Target, a putative pre-16S rRNA nuclease from Balneolaceae: MTAAYGRYLGIDVGSKRVGIARSDLFKSFASPVGTFSPEESFQEVRRQVESEGPIEGIVVGWPLTPQGDPTHSTELVKEYIKELGRKFPDIKIHREDERYSSRKARKILVESGVPKKKREEKGRVDQAAAAYLLQEFLDSNPNI

Starting antibody Fv: VH: EVTLKESGPALVKPTQTLTLTCTFSGFSLSTPNVGVGWIRQPPGKALEWLANIDWKDQKYYNPSLKNRLTISKDTSKNQVVLTMTNMDPVDTATYYCARTTNNGVMVWGQGTMVTVSS VL: DIQMTQSPSSLSASVGDRVTITCLASEDINDQLAWYQQKPGKAPKLLIYAADLLESGVPSRFSGSGSGTDYTLTISSLQPEDFATYYCQQHYSKVWTFGGGTKVEIK

Co-folded model of the target and the binder:
């Protein structure tokens, strides 16, 4: 029973805010964890690794234009991923195409019944985006 | 400093069982996501992964060799043991043990040459 | 299991050349690809993991790129000490596979 256990984290990186989501131990369902400053986000990842583990991997949203080209945000995400690799070298780091995730994140919040005022809080969109990207990754990779 | 050292016979006869021991230092197999693996390389040929054992005692084997391989660990002795049954001259290779993670092989041992001949 | 096809099997280049080595996976490996350097008579050494994350102490002239099934190792300006055989390896699954290797010879 213990052989298949390991959570994944999903991370939506921004310059001021970082959204984090987490899977269950069986990697079936993703749910939001919270929204953090970039510095606080590394502390939260460490807390997850040390207290909520085992954490097998991290999926980071990879921002591209609709044509698949890098944006200004791509360099921000590259630096975040480099720091994740330095701090957590034993954990898989995956990149997930973010081209449509913000629109789908808003849809998730609407379907969840969260009031409109709370849905428009930027922190809720960020952690919902993290949950969406993680859920899409898990659905596409059932054998991880 | 992480180090790994392979030990075992340099020469085995066909059909015999090979036992290799990896003795390591500078890390613990109780650390989450850490493992020890074995990789071999026949002279002049490519690397071939054999097996990994992880911190949860989960064991993974090369499917083409899985009936011949057994990997085990003794965390208190910082040792990992590989056995390979029914050795054949085609199994002549350098055998490496290695510190592994989910991101591949982090540190390689120096390797030990095993020759299989009658 | 996941097959890794590496090309070319060998190449010759001059000091200062840009060298590229290609690795093709038989299925999408989600950037979970490592590159190793092996000099004659030595154990391999990790250069890159997760497709483009450089291991500590590896010179910046080495870089990785690619996604899905297609991956590339680039040496931007080949140096005499880069004479070696290079291997890719997928670490996406728990059952690992290596490419066949690329031998780089310096003219």
């Amino acid at each position: 029973m213990t052989a298949a256990y390991g959570r994944y984290l999903g991370i939506d990186v921004g310059s001021k805010r970082v959204g984090i989501a987490r899977s269950d131990l069986f990697k079936s369902f993703a749910s939001p964890v919270g929204t953090f400053s970039p510095e606080e986000s590394f502390q939260e990842v460490r807390r997850q690794v040390e207290s909520e583990g085992p954490i097998e991997g991290i999926v980071v949203g990879w921002p591209l234009t609709p044509q698949g080209d890098p944006t200004h945000s791509t360099e921000l995400v590259k630096e975040y991923i480099k720091e994740l690799g330095r701090k957590f070298p034993d954990i898989k780091i995956h990149r997930e195409d973010e081209r449509y995730s913000s629109r789908k994140a808003r849809k998730i919040l609407v379907e969840s019944g969260v009031p409109k005022k709370k849905r428009e809080e930027k922190g809720r969109v960020d952690q919902a985006a993290a949950a969406y990207l993680l859920q899409e990754f898990l659905d596409s990779n059932p054998n991880i | 400093e992480v180090t790994l050292k392979e030990s075992g016979p340099a020469l085995v006869k066909p059909t015999q069982t090979l036992t290799l021991t990896c003795t390591f230092s500078g890390f613990s197999l109780s650390t989450p996501n850490v493992g020890v693996g074995w990789i071999r390389q026949p002279p002049g040929k490519a690397l071939e992964w054999l097996a990994n054992i992880d911190w949860k005692d989960q064991k993974y084997y090369n499917p083409s060799l899985k009936n011949r391989l057994t990997i085990s660990k003794d965390t208190s002795k910082n040792q990992v043991v590989l056995t390979m049954t029914n050795m054949d001259p085609v199994d002549t290779a350098t055998y490496y043990c290695a510190r592994t993670t989910n991101n591949g092989v982090m540190v390689w041992g120096q390797g030990t040459m095993v020759t299989v001949s009658s | 299991d996941i097959q890794m096809t590496q090309s070319p099997s060998s190449l010759s280049a001059s000091v200062g050349d840009r060298v590229t080595i290609t690795c093709l996976a038989s299925e999408d490996i989600n950037d979970q690809l490592a590159w190793y350097q092996q000099k004659p008579g030595k154990a391999p050494k990790l250069l890159i993991y997760a497709a483009d994350l450089l291991e500590s102490g590896v010179p910046s002239r080495f870089s990785g790129s690619g996604s899905g099934t297609d991956y590339t190792l680039t040496i931007s300006s080949l140096q005499p000490e880069d004479f070696a055989t290079y291997y890719c390896q997928q670490h996406y699954s728990k059952v690992w596979t290596f490419g066949g290797g690329t031998k780089v010879e310096i003219k």

The site centres on the target's loop and strand from Pro89 to Arg95, flanked by the Pro54 to Glu56 loop, the helix carrying Ile81, and residues near both termini. The heavy chain covers the loops, with its Arg99 forming a salt bridge to target Asp90. The light chain lies along the strand, and its Asp52 and Lys94 pair with target Arg95 and Glu56, respectively.

Numbering is sequential along each chain. The structures and binding outcomes here are all computational predictions, with nothing measured at the bench. Each mutant is made from, and compared with, the working design, meaning the best one so far.

## Mutant 1: light-chain Leu53Met

Light-chain Leu53, in CDR-L2, rests against Ile81 on the target helix. With methionine there, the mutant ranks far lower and has no reliable bound pose. Both side chains are hydrophobic, so shape is the likely issue: a compact, branched leucine may fit this surface better than a longer, more flexible chain.

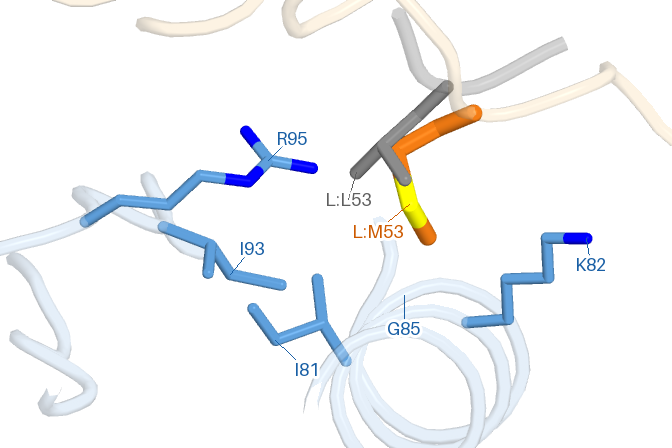
Light-chain Leu53Met near target Ile81, Lys82 and Arg95, with the old side chain in gray, the new one in orange and target residues in blue. Each close-up shows one of several predicted models, with close polar atoms joined by dashes; the description keeps to bonds found in a majority of the models.

## Mutant 2: heavy-chain Gln58Lys

In CDR-H2, heavy-chain Gln58 only grazes target Ala3. Lysine is predicted to diminish binding sharply, and the complex can no longer be placed with confidence. The added positive charge may be unwelcome, but so faint a contact does not explain so large a drop.

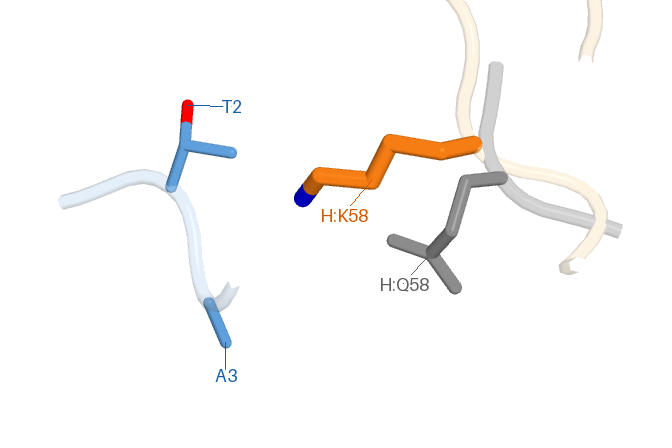
Heavy-chain Gln58Lys beside target Thr2 and Ala3.

## Mutant 3: light-chain Gln32Ile/His91Asp

Light-chain Gln32, in CDR-L1, hydrogen-bonds to the backbone of target Ile93 and leans on His94. Light-chain His91, in CDR-L3, bonds to target Lys92 through its own backbone. The double swap ranks far lower, with no dependable pose. Isoleucine cannot make glutamine's side-chain hydrogen bond, which is one plausible cost, though the new aspartate could also disturb CDR-L3.

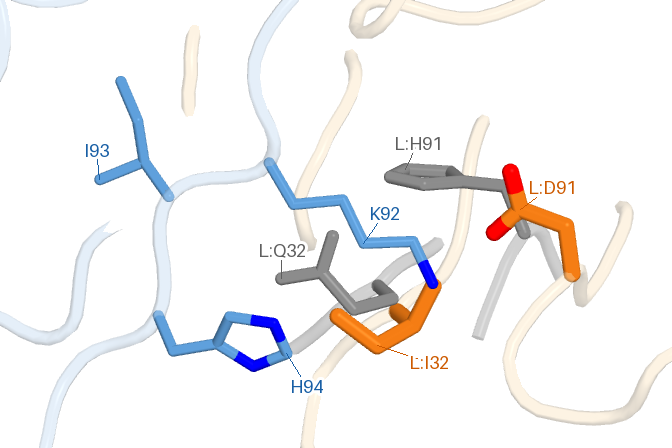
Light-chain Gln32Ile/His91Asp laid onto the earlier design's pose, with target Lys92, Ile93 and His94.

## Mutant 4: heavy-chain Lys56Met

Heavy-chain Lys56, in CDR-H2, makes glancing contact with target Tyr5. The methionine mutant ranks about the same and is not carried forward. Methionine brushes Tyr5 just as lightly, which suggests that neither the charge nor a more hydrophobic tip contributes much here.

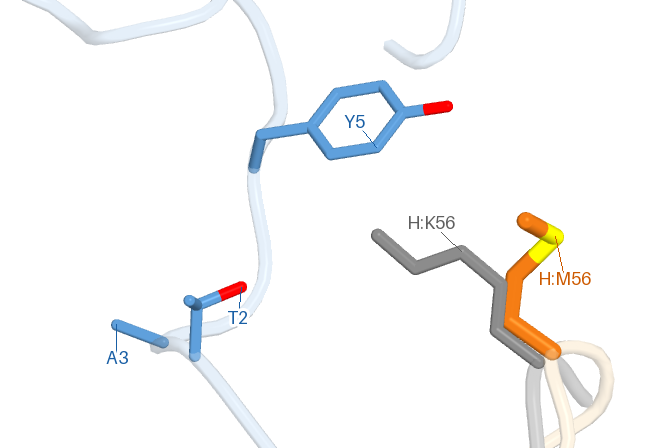
Heavy-chain Lys56Met near target Thr2, Ala3 and Tyr5.

## Mutant 5: heavy-chain Asn103Met/light-chain Gln32Thr

Both swaps replace amides that bond to the target's backbone: heavy-chain Asn103, in CDR-H3, to Pro89 and Ile91, and light-chain Gln32 to Ile93. Together they are predicted to diminish binding greatly, leaving the new contacts uncertain. Methionine lacks a hydrogen-bond donor in its side chain, and threonine may be too short to reach. Either could account for the loss.

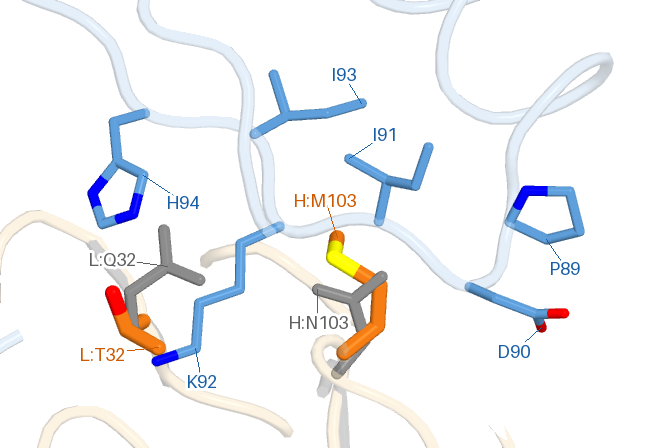
Heavy-chain Asn103Met/light-chain Gln32Thr laid onto the earlier design's pose, along target Pro89 to His94.

## Mutant 6: light-chain Asn30Tyr/Gln32Thr

Light-chain Asn30 and Gln32 both sit against target His94, and the glutamine also holds the Ile93 backbone. This pair ranks far below the working design and yields no trustworthy complex. A bulky tyrosine might crowd the histidine, but threonine is never tested alone, so their effects cannot be separated.

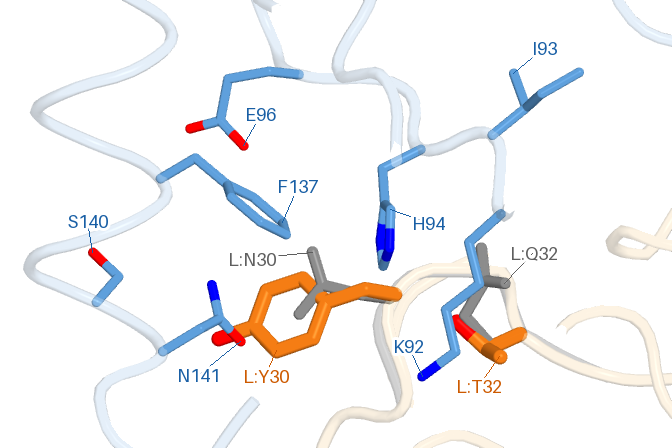
Light-chain Asn30Tyr/Gln32Thr laid onto the earlier design's pose, near target Ile93, His94, Phe137 and Asn141.

## Mutant 7: light-chain Asn30His

Here light-chain Asn30, the neighbour of target His94, changes by itself. Histidine is predicted to diminish binding steeply, and the pose is unresolved. Together with the tyrosine mutant, this hints that a small amide suits the position better than a ring.

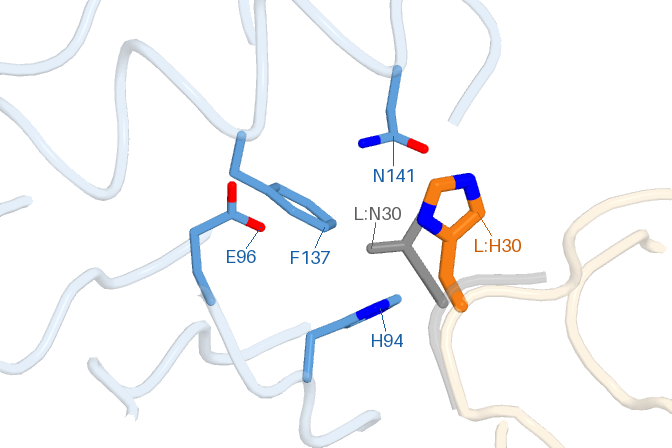
Light-chain Asn30His among target His94, Glu96, Phe137 and Asn141.

## Mutant 8: light-chain Gln32Leu/Tyr92Arg

Light-chain Tyr92, in CDR-L3, hydrogen-bonds to target Asn141, lies against Ile144 and bonds through its backbone to Lys92. It becomes arginine, while leucine replaces the light-chain Gln32 that contacts target Ile93 and His94. The mutant ranks much lower, without a credible pose. Leucine gives up a polar contact, and arginine may be repelled by target Lys92 while also filling the ring's space poorly.

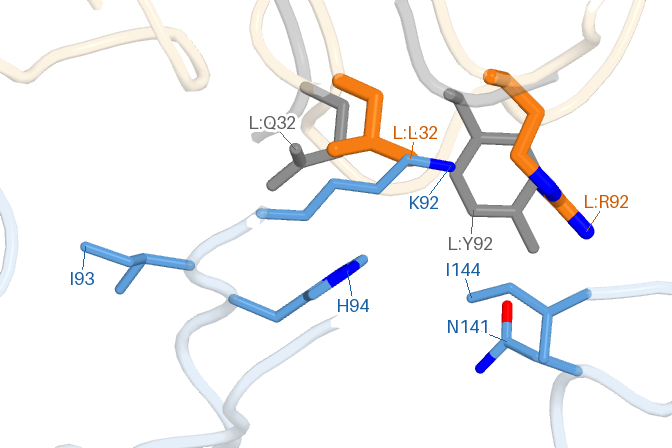
Light-chain Gln32Leu/Tyr92Arg with target Lys92, His94, Asn141 and Ile144.

## Mutant 9: heavy-chain Gln58Glu/light-chain Gln32Tyr

Heavy-chain Gln58, at the edge of target Ala3, becomes acidic, and light-chain Gln32, on target Ile93 and His94, becomes aromatic. The combination is predicted to diminish binding severely, and no firm contacts can be assigned. Tyrosine may be too large for the space beside the strand, although the glutamate could share the cost.

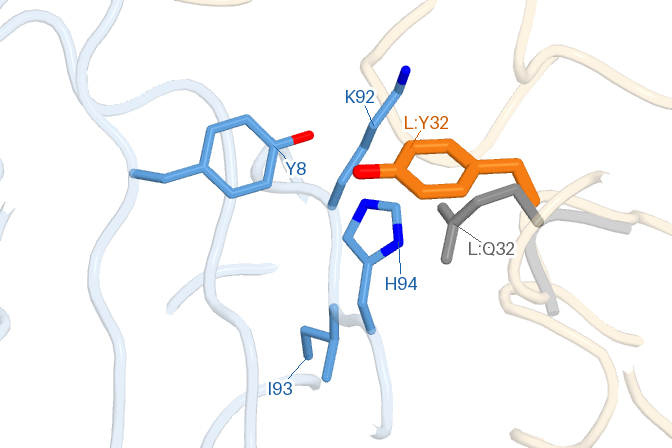
Light-chain Gln32Tyr laid onto the earlier design's pose, with target Tyr8, Lys92, Ile93 and His94.

## Mutant 10: heavy-chain Pro32Leu/Thr101Ile

Heavy-chain Pro32, in CDR-H1, just reaches target Asp90, and heavy-chain Thr101, in CDR-H3, sits against it. Swapping both ranks far lower and leaves the docking uncertain, so the starting Fv is still the working design. Larger hydrophobic groups are probably poor neighbours for a salt-bridged aspartate, and losing proline may also loosen CDR-H1.

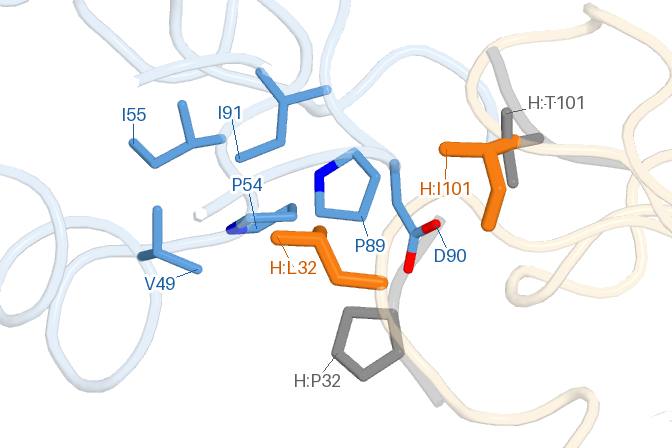
Heavy-chain Pro32Leu/Thr101Ile laid onto the earlier design's pose, near target Pro54, Ile55, Pro89 and Asp90.

## Mutant 11: heavy-chain Lys56Gln

Heavy-chain Lys56, which skims target Tyr5, now becomes glutamine. This mutant ranks higher and becomes the working design.

The glutamine settles against Tyr5 and hydrogen-bonds to its backbone. Nearby, heavy-chain Gln58 gains a bond to the target's Thr2 backbone and contact with Ala4, while light-chain Asp31 picks up a salt bridge to target Arg95. Since methionine removes the same charge to no effect, the benefit probably comes from the amide engaging the target's N-terminal segment.

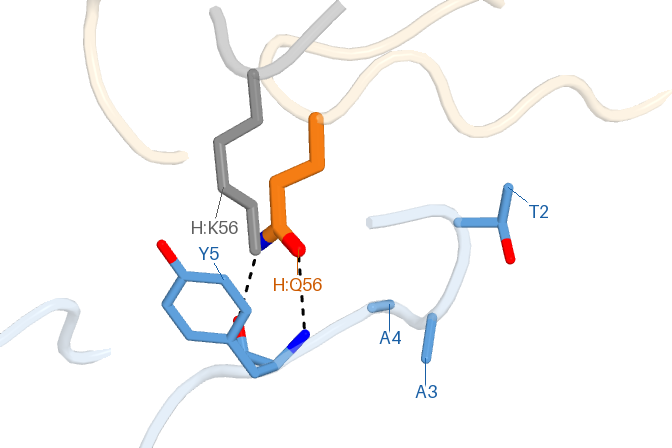
Heavy-chain Lys56Gln alongside target Thr2 to Tyr5.

## Mutant 12: light-chain Asp31Gly/Gln32Asp

Light-chain Asp31 holds that salt bridge to target Arg95, and the adjacent Gln32 contacts target Ile93 and His94. The two swaps are predicted to boost binding substantially, and both are carried forward.

Gly31 makes no steady contact with the target. Asp32 trades the glutamine's contacts for a salt bridge to target Lys92, and light-chain Leu53 gains contact with target Lys82. The new charge pair may help, or glycine may let CDR-L1 seat more comfortably. Either way, the Asp31 salt bridge looks dispensable.

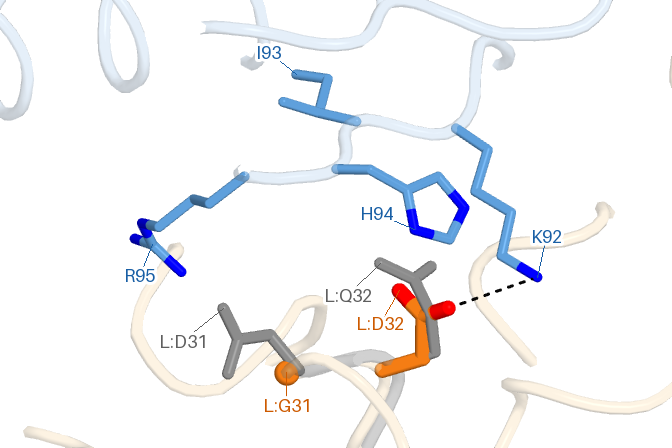
Light-chain Asp31Gly/Gln32Asp beside target Lys92 to Arg95.

## Mutant 13: heavy-chain Thr101Ser/light-chain Asp32Gln

Heavy-chain Thr101, against target Asp90, loses a methyl group, and light-chain Asp32, paired with target Lys92, returns to glutamine. The result ranks higher and takes over as the working design.

Gln32 recovers its contacts with target Ile93 and His94, and Ser101 still touches Asp90. Heavy-chain Asn102 gains a hydrogen bond to the target's Glu56 backbone and a backbone-to-backbone bond with Asp90, while light-chain Tyr92 regains contact with target Ile144. The smaller serine may let CDR-H3 sit closer, though neither swap is isolated. Evidently a high rank does not require light-chain Asp32, which suggests that the retained Gly31 contributes.

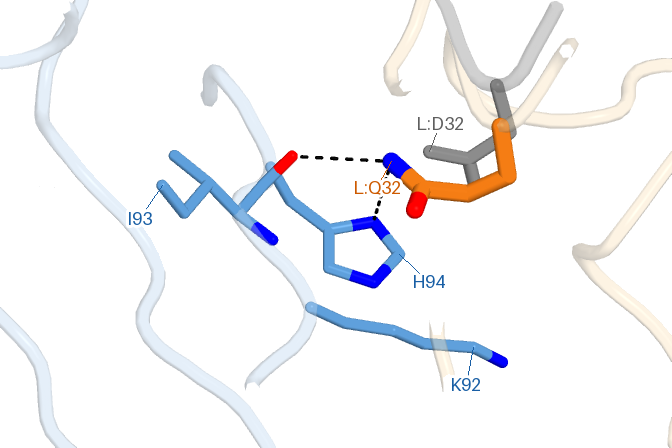
Light-chain Asp32Gln with target Lys92, Ile93 and His94.

## Mutant 14: heavy-chain Gln58Leu/light-chain Gln32Met

Heavy-chain Gln58 now bonds to the backbone of target Thr2, and light-chain Gln32 to that of Ile93. Making both hydrophobic is predicted to diminish binding, and neither swap is kept.

Leu58 lies against target Ala3 and Ala4, and Met32 against target Lys92 and His94, but those hydrogen bonds are gone. So are heavy-chain Asn102's bond with target Asp90 and light-chain Tyr92's contact with target Ile144. Packing apparently does not compensate, even with a new bond from the light-chain Ala50 backbone to target Arg95.

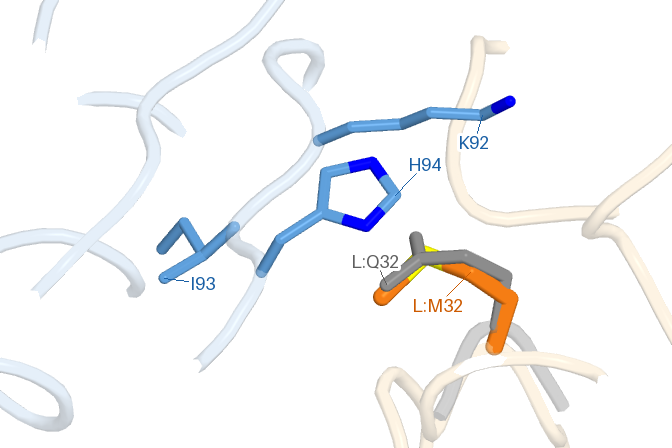
Light-chain Gln32Met with target Lys92, Ile93 and His94.

## Mutant 15: heavy-chain Asn33Arg

Heavy-chain Asn33, in CDR-H1, bonds to the backbone of target Ile55 and rests on Asp90. The arginine mutant ranks lower, so asparagine stays.

Arginine keeps the Ile55 bond but shifts its packing to target Ile91. Heavy-chain Gln56 and Asn102 lose their bonds to the backbone of target Tyr5 and Asp90, respectively. The longer side chain probably nudges the neighbouring loops out of position.

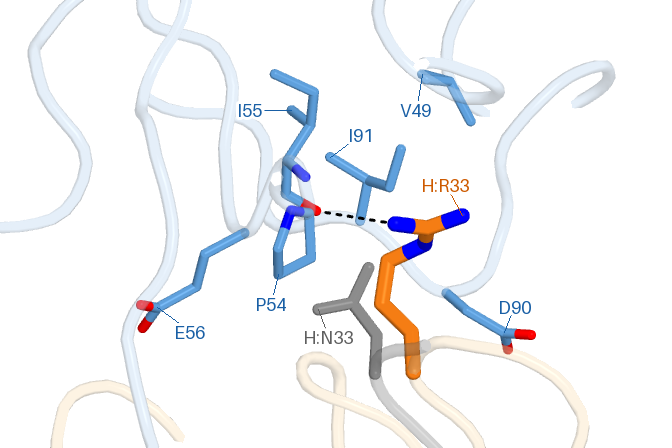
Heavy-chain Asn33Arg near target Ile55, Glu56, Asp90 and Ile91.

## Mutant 16: heavy-chain Gln58Glu/light-chain Gln32Asn

Heavy-chain Gln58, on target Thr2 and Ala4, becomes an acid, and light-chain Gln32, on target Ile93 and His94, shortens by one carbon. These swaps are predicted to diminish binding, and the working design stands.

Glu58 still touches Ala4 but loses the Thr2 backbone bond. Asn32 touches target Lys92 and bonds to His94 in place of the Ile93 backbone. Light-chain Asn30 exchanges a bond to target His94 for bonds to Glu96 and the Arg95 backbone. The light-chain Ala50 backbone also bonds to Arg95, while light-chain Tyr92 leaves target Ile144. Glutamine's hydrogen-bond donor may matter at one position and its reach at the other, but the paired swaps cannot settle this.

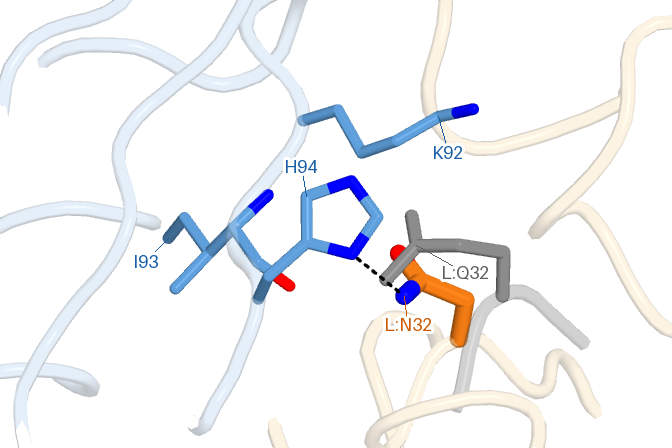
Light-chain Gln32Asn with target Lys92, Ile93 and His94.

## The final design

The highest-ranked design is mutant 13: VH: EVTLKESGPALVKPTQTLTLTCTFSGFSLSTPNVGVGWIRQPPGKALEWLANIDWQDQKYYNPSLKNRLTISKDTSKNQVVLTMTNMDPVDTATYYCARTSNNGVMVWGQGTMVTVSS VL: DIQMTQSPSSLSASVGDRVTITCLASEDINGQLAWYQQKPGKAPKLLIYAADLLESGVPSRFSGSGSGTDYTLTISSLQPEDFATYYCQQHYSKVWTFGGGTKVEIK

It carries heavy-chain Lys56Gln/Thr101Ser and light-chain Asp31Gly, ranks far higher than the start, and has a confidently predicted interface.

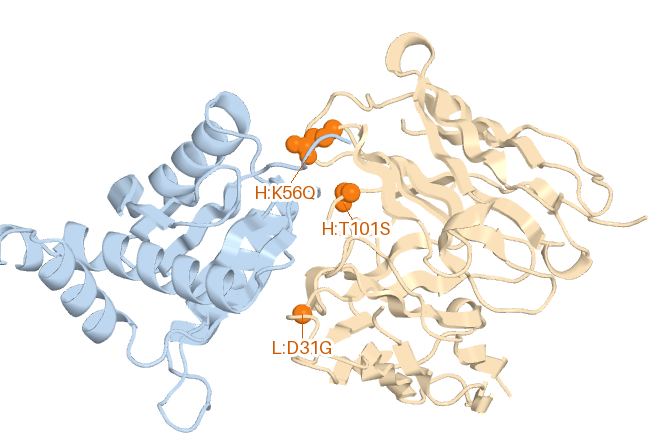
The whole final complex, with the target pale blue, the binder pale orange and the side chains that differ from the start as orange spheres.

## What this target wants

The predictions favor neutral amides that reach the target's exposed backbone: heavy-chain Gln56 for Tyr5, Gln58 for Thr2, Asn33 for Ile55 and Asn103 for Pro89 and Ile91, along with light-chain Gln32 for Ile93. Aspartate is also workable at light-chain 32, at least beside Gly31, where it pairs with target Lys92. Small residues appear preferable at heavy-chain 101 and light-chain 31, though neither is tested alone. Single swaps support keeping light-chain Asn30 against target His94 and light-chain Leu53 against the target helix.

The top design also retains light-chain Tyr92 and the salt bridges from heavy-chain Arg99 and light-chain Asp52 and Lys94, although those charges are never varied.

The predictions disfavor rings at light-chain 30, methionine at light-chain 53, and long basic side chains at heavy-chain 33 and 58. On the less direct evidence of paired swaps, they also argue against hydrophobic bulk beside target Asp90, and against trading a backbone-bonding amide for a side chain that can only pack.